# A minibinder on the surface of a bacterial ferredoxin

The binder covers a helical stretch near the C-terminus of a bacterial ferredoxin, where leucines and aromatic rings lie among polar residues, along with a neighboring patch of proline and glutamates. It is a 71-residue minibinder that faces this surface with helices 1 and 3.

Target sequence: MAYVITDLCTLCGACVEVCSVECIAEGDEQYYINPEKCIDCGSCYEECSSEAIFSEQDLPADKHGFLYENTNFFLKLLFLRHE

Starting binder: PSGQEIFKRMLEKEMEEMERFKAADISTEEEAQAFVDEAVDEVAEEMGGLTPEMIDMMRRMWFRVFAAHLQ

Modelled complex:
Amino acid sequence: MAYVITDLCTLCGACVEVCSVECIAEGDEQYYINPEKCIDCGSCYEECSSEAIFSEQDLPADKHGFLYENTNFFLKLLFLRHE
Amino acid sequence: PSGQEIFKRMLEKEMEEMERFKAADISTEEEAQAFVDEAVDEVAEEMGGLTPEMIDMMRRMWFRVFAAHLQ
Repeated sequence: MAYVITDLCTLCGACVEVCSVECIAEGDEQYYINPEKCIDCGSCYEECSSEAIFSEQDLPADKHGFLYENTNFFLKLLFLRHE
Repeated sequence: PSGQEIFKRMLEKEMEEMERFKAADISTEEEAQAFVDEAVDEVAEEMGGLTPEMIDMMRRMWFRVFAAHLQ
């Protein structure tokens, strides 16, 4: 399992500072979690002041799309470096 | 084609395959992995020019997202 960042994110950056595996990256509108690297520790969830971060199990149904947004952000980074 | 164009194409394909995945009544991780492997292979063949790293990452990421729907 992993955590998922949603559009409730305010770009505060606290999650990046507490992530011990450095699996969180800043995008234009929000931060994103790389679920492949995430160890399910929950530190980012606890530190997020806007409560934008959910475990996959607790992710609200109306925010399930952010599961795709988080994974696809890291695919985008790799694809954009394609040359 | 540019990486942005490839990414947009991949996104479109991912959405199409997710709908097929949900409709296919898949219930095990083994079945999900096989579905994702086939889907990723189709995308890689269609687009061409993907590195093994890109293909491998697509397979891993798609599997993670698709397998989440088994729960």

All structures are computed, and each change in binding reflects how a structure prediction model rates that variant's interface, not a measurement. Each round makes substitutions in the current lead, initially the starting binder.

## The rim and the acidic patch

Round 1. What do G3A and Q71M do near the binder's two ends?

Prediction: Computed binding goes down. Binder G3 only grazes target F79 and L80, and Q71 has no lasting contact. The variant cannot be placed reliably, so contacts leave the loss unexplained.

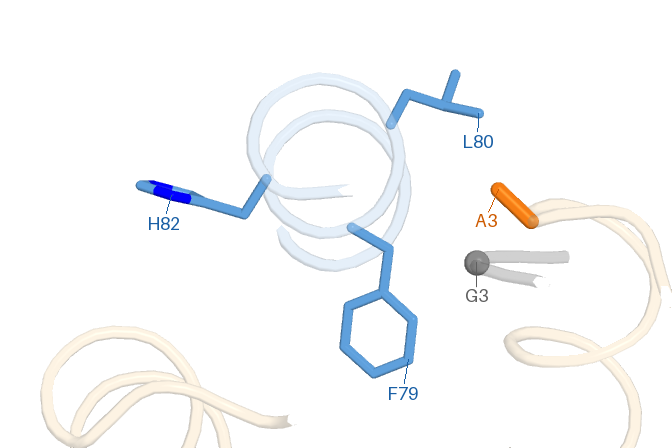
G3A near target F79, L80 and H82, with the old side chain gray, the new one orange and target residues blue. Dashes in these pictures mark polar contacts in a single prediction; the text counts only contacts that most of the models share.

Round 2. How does R60E in helix 3 fare?

Prediction: It is a far poorer predicted binder. Binder R60 forms a salt bridge with target E36. Glutamate would set like charges together, a likely reason that no dependable pose emerges.

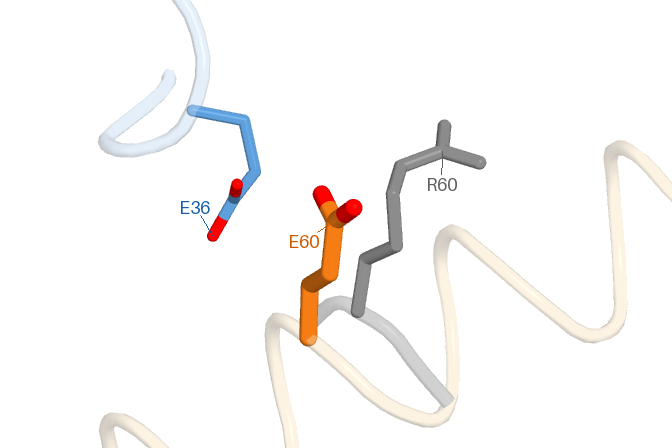
R60E beside target E36.

## Helix 3 across the target face

Round 3. What follows from G49T in a loop and M54W in helix 3?

Prediction: Computed binding drops sharply. Binder G49 makes no steady contact, while M54 nestles against target L78, F79 and H82. Tryptophan may crowd that site, or threonine may strain the loop; the uncertain pose cannot distinguish these.

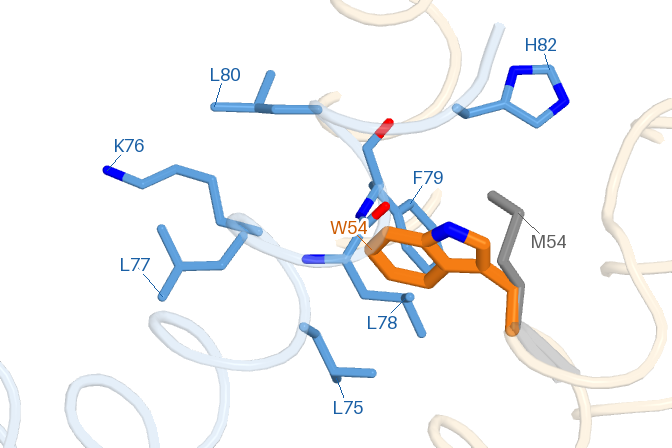
M54W, overlaid on the lead's pose, near target L78, F79 and H82.

Round 4. What does M58R do one helical turn along?

Prediction: The variant is a much poorer predicted binder, with no reliable placement. Binder M58 rests on target L75 and F79, nonpolar neighbors that probably cannot compensate for burying a charge.

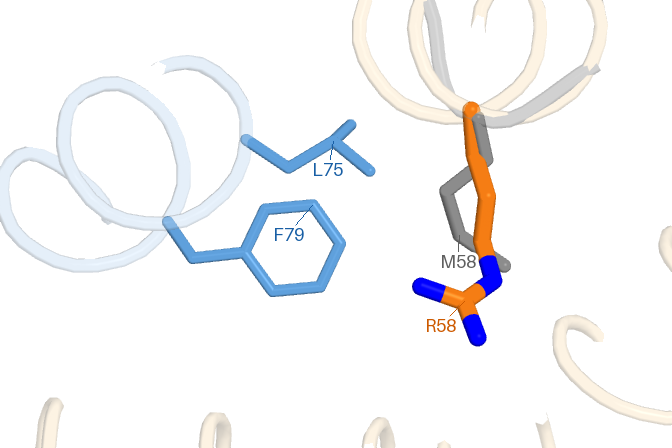
M58R, overlaid on the lead's pose, beside target L75 and F79.

Round 5. How does R64A, late in helix 3, compare?

Prediction: Computed binding is about unchanged. Alanine still touches target P35 but loses arginine's hydrogen bond to that backbone and its salt bridge to target E56. New contacts may compensate: binder V65 meets target L67, and binder H69 packs and hydrogen-bonds with target H64. The substitution is not kept.

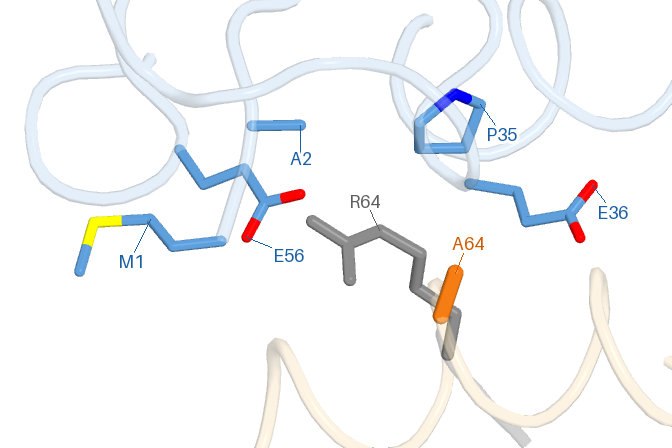
R64A near target P35, E36 and E56.

## Around target L75 and F79

Round 6. What happens with F7M in helix 1 and M57I in helix 3?

Prediction: Computed binding falls steeply. Binder F7 lies against target N72, L75, K76 and F79, and binder M57 against target F74, L75 and L78. The variant's pose is unresolved; either losing the ring or adding a branched side chain could spoil the fit.

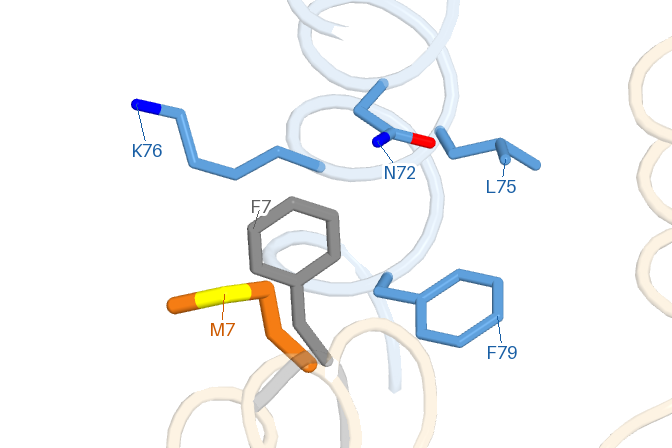
F7M, overlaid on the lead's pose, among target N72, L75, K76 and F79.

Round 7. What does G3W do at the start of helix 1?

Prediction: It makes a poorer predicted binder, without a trustworthy pose. Glycine just brushes target F79 and L80. Since the alanine variant also loses ground, this position may suit having no side chain.

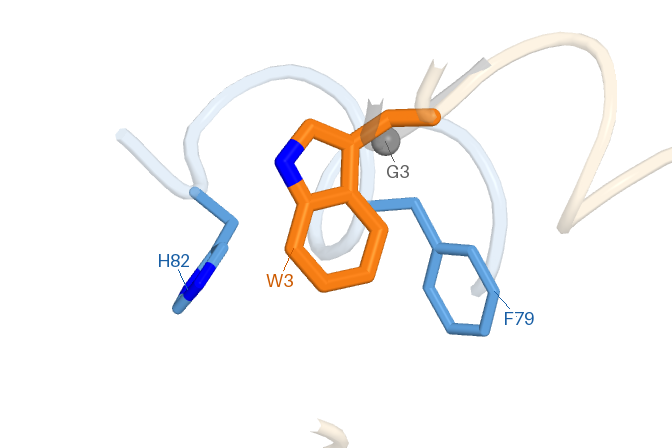
G3W near target F79 and H82.

Round 8. How do F7L and R60H fare together?

Prediction: Computed binding goes far down, and placement is uncertain. Leucine lacks the flat ring that meets target L75 and F79, while histidine, shorter and mostly neutral, probably cannot keep the salt bridge to target E36. Either could be responsible.

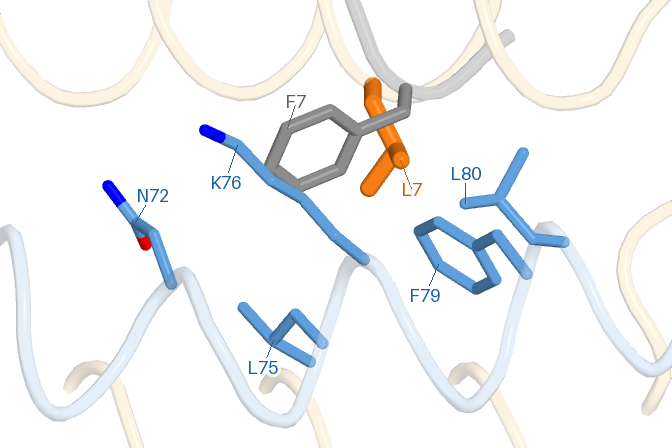
F7L among target N72, L75, K76 and F79.

Round 9. What is the effect of M58Q?

Prediction: This is a poorer predicted binder, lacking a settled pose. Glutamine is near methionine in size but brings an amide toward target L75 and F79. Together with arginine's larger loss, this suggests that polarity costs something here and charge costs more.

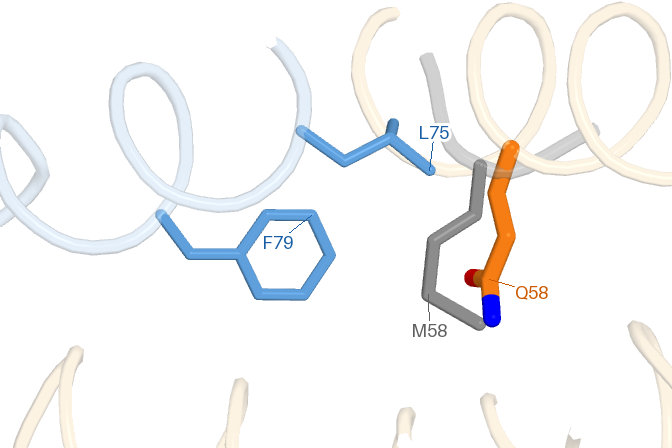
M58Q beside target L75 and F79.

## Around target T71 and N72

Round 10. What do L11Y and E14D do in helix 1?

Prediction: Computed binding declines. Binder L11 touches target N72, and binder E14 hydrogen-bonds to it. Aspartate may fall short, or tyrosine may fit badly, but no reliable pose is available to tell.

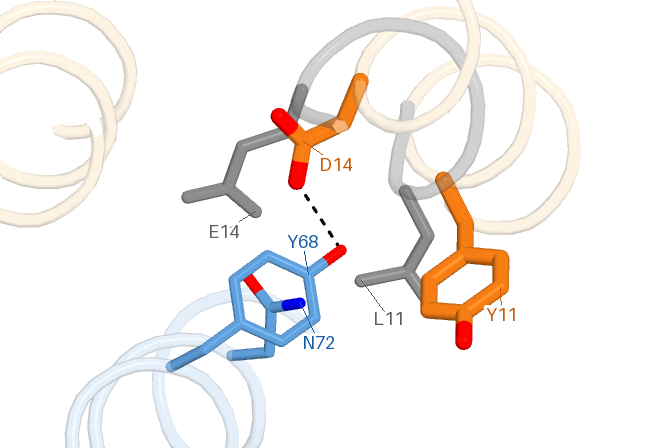
L11Y and E14D near target Y68 and N72.

Round 11. How does pairing M10Y in helix 1 with M61V in helix 3 turn out?

Prediction: The pair gives a poorer predicted binder of uncertain placement. Binder M10 covers target L75 and F79; binder M61 spans target P35, E36 and L75. A rigid ring or a short branch may follow these surfaces less well than flexible methionine.

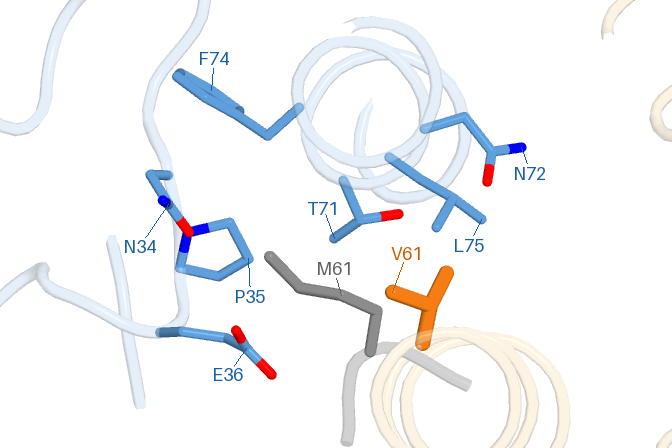
M61V near target P35, E36, T71 and L75.

Round 12. What does M61N do alone?

Prediction: Computed binding holds roughly level. Asparagine trades methionine's packing for a hydrogen bond to target T71, while binder L11, M18 and V65 lose touch with target N72, Y68 and T71, respectively. The new bond may offset those losses. The current lead keeps M61.

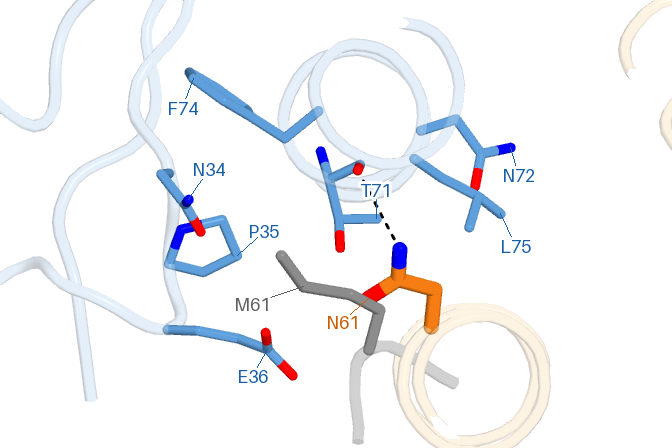
M61N near target P35, T71 and L75.

Round 13. How does F7D fare?

Prediction: It is a far poorer predicted binder, with no dependable pose. A small charged group replaces the ring lying across target N72, L75, K76 and F79. This lone substitution suggests that nonpolar bulk matters here.

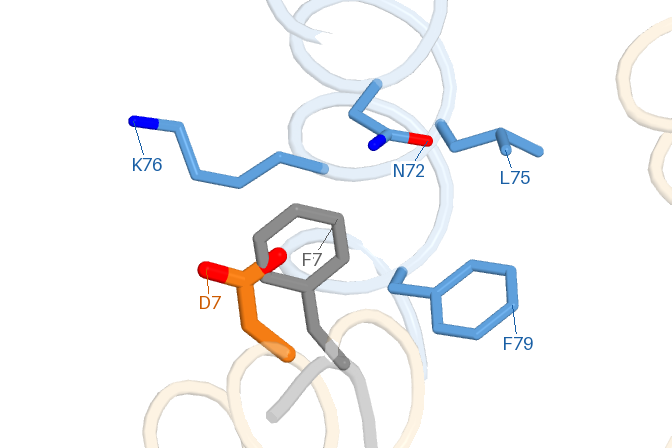
F7D, overlaid on the lead's pose, among target N72, L75, K76 and F79.

Round 14. What comes of M61A with V65P?

Prediction: Computed binding drops heavily, leaving the pose in doubt. Alanine shortens the reach toward target P35, E36 and L75, and proline replaces a valine touching target Y68 and T71. Because position 61 tolerates asparagine, proline disrupting helix 3 is a plausible but untested cause.

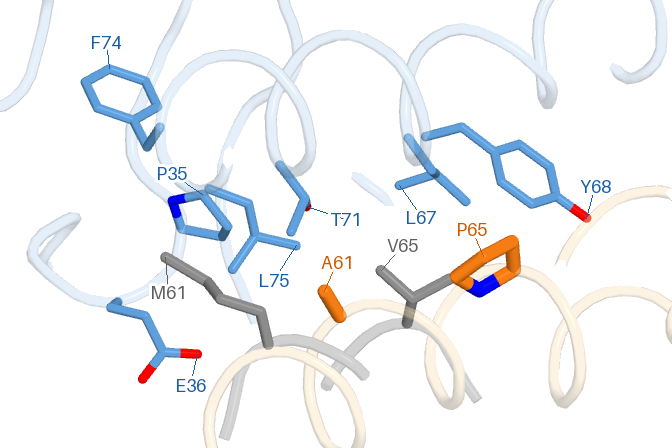
M61A and V65P near target P35, Y68, T71 and L75.

## Beside target P35 and E56

Round 15. What is the effect of R64V?

Prediction: Computed binding goes up, and this variant becomes the current lead. Valine keeps contact with target P35 without arginine's polar bonds, while binder E14 and H69 gain contact with target Y68. Since alanine only breaks even, valine's extra nonpolar bulk may suit the proline ring.

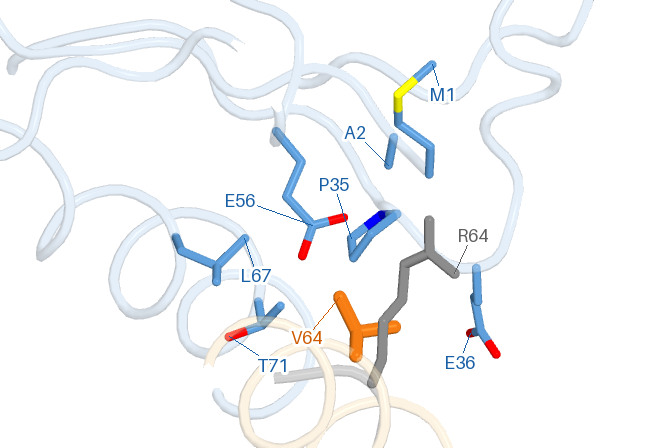
R64V near target P35, E56 and L67.

Round 16. How do I6R in helix 1 and V64H fare together?

Prediction: They make a better predicted binder, and both carry forward. Arginine retains isoleucine's contact with target F79. Histidine still meets target P35 and adds packing and a hydrogen bond with target E56. Meanwhile binder Q4 leaves target L80, and the binder's G49 backbone loses a hydrogen bond to target H82. Histidine's new bond may help, but neither substitution is tested alone.

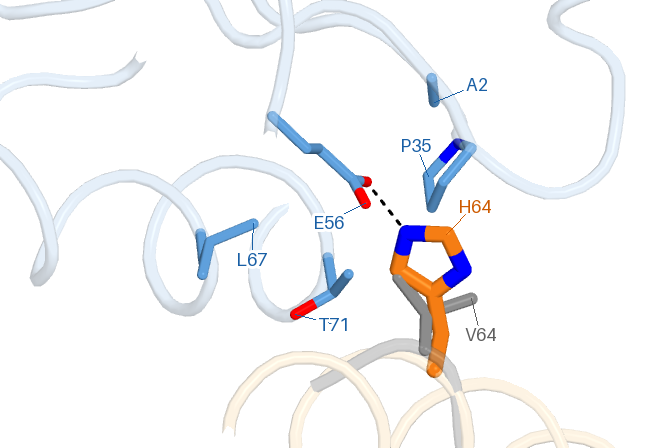
V64H near target P35 and E56.

## Helix 1 beside target Y68 and E69

Round 17. What does L11W do?

Prediction: Computed binding rises, and W11 joins the current lead. Leucine reaches only target N72, whereas tryptophan covers Y68, E69 and N72. Its broad double ring probably buries more of the target helix.

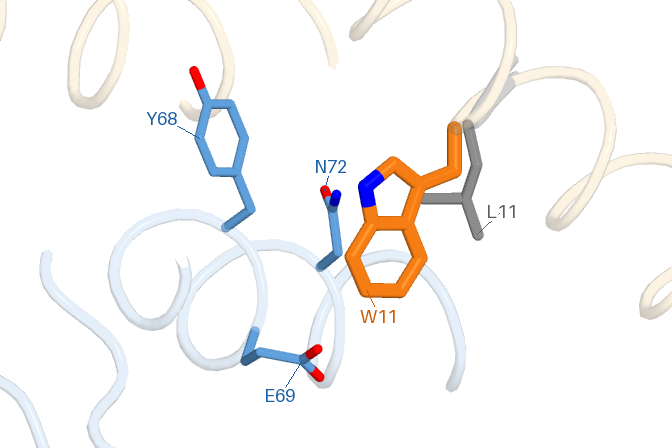
L11W beside target Y68, E69 and N72.

Round 18. What does W11Y do?

Prediction: The result is a much poorer predicted binder, so W11 stays. Tyrosine loses target Y68 and E69 and only skims N72. Binder E53 also loses its hydrogen bond to target H82, and binder V65 its contact with target L67. Tryptophan's size and shape seem to matter beyond simply being aromatic.

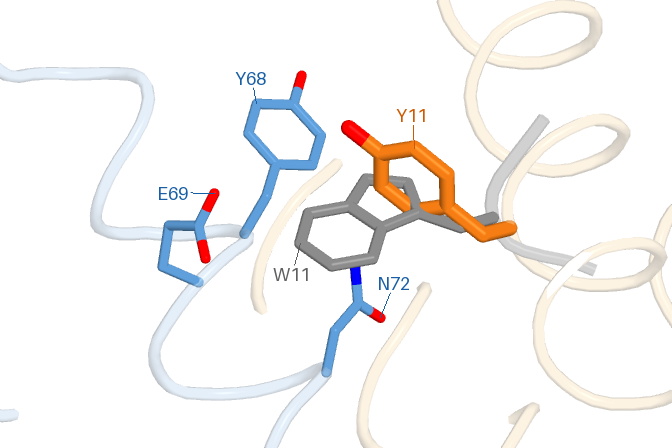
W11Y beside target Y68, E69 and N72.

## The whole interface

The best design comes from round 17. It carries I6R, L11W and R64H and is a far better predicted binder than the start, with a confidently modelled interface.

Final binder: PSGQERFKRMWEKEMEEMERFKAADISTEEEAQAFVDEAVDEVAEEMGGLTPEMIDMMRRMWFHVFAAHLQ

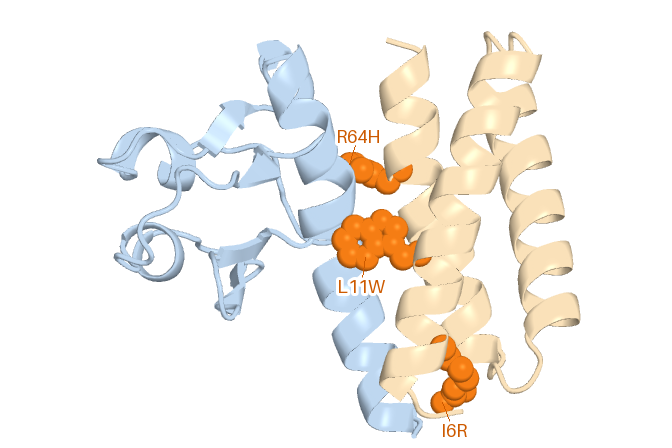
The final complex, with the target pale blue, the binder pale orange and the substituted R6, W11 and H64 as orange spheres.

The predictions favor a nonpolar core of binder F7, M10, M54, M57 and M58 over target L75, L78 and F79, with the most direct evidence at positions 7 and 58. Around it, they favor tryptophan at 11 against target Y68, E69 and N72, and arginine at 60 opposite target E36. Binder position 64 does well with valine against target P35, or, alongside R6, with histidine that also reaches target E56. Position 61 accepts either methionine's packing or asparagine's hydrogen bond.

They disfavor aspartate at binder position 7, polar or charged residues at 58, a negative charge at 60, tryptophan at 3 and tyrosine at 11. Proline within helix 3 is also suspect, though it appears only in a paired substitution.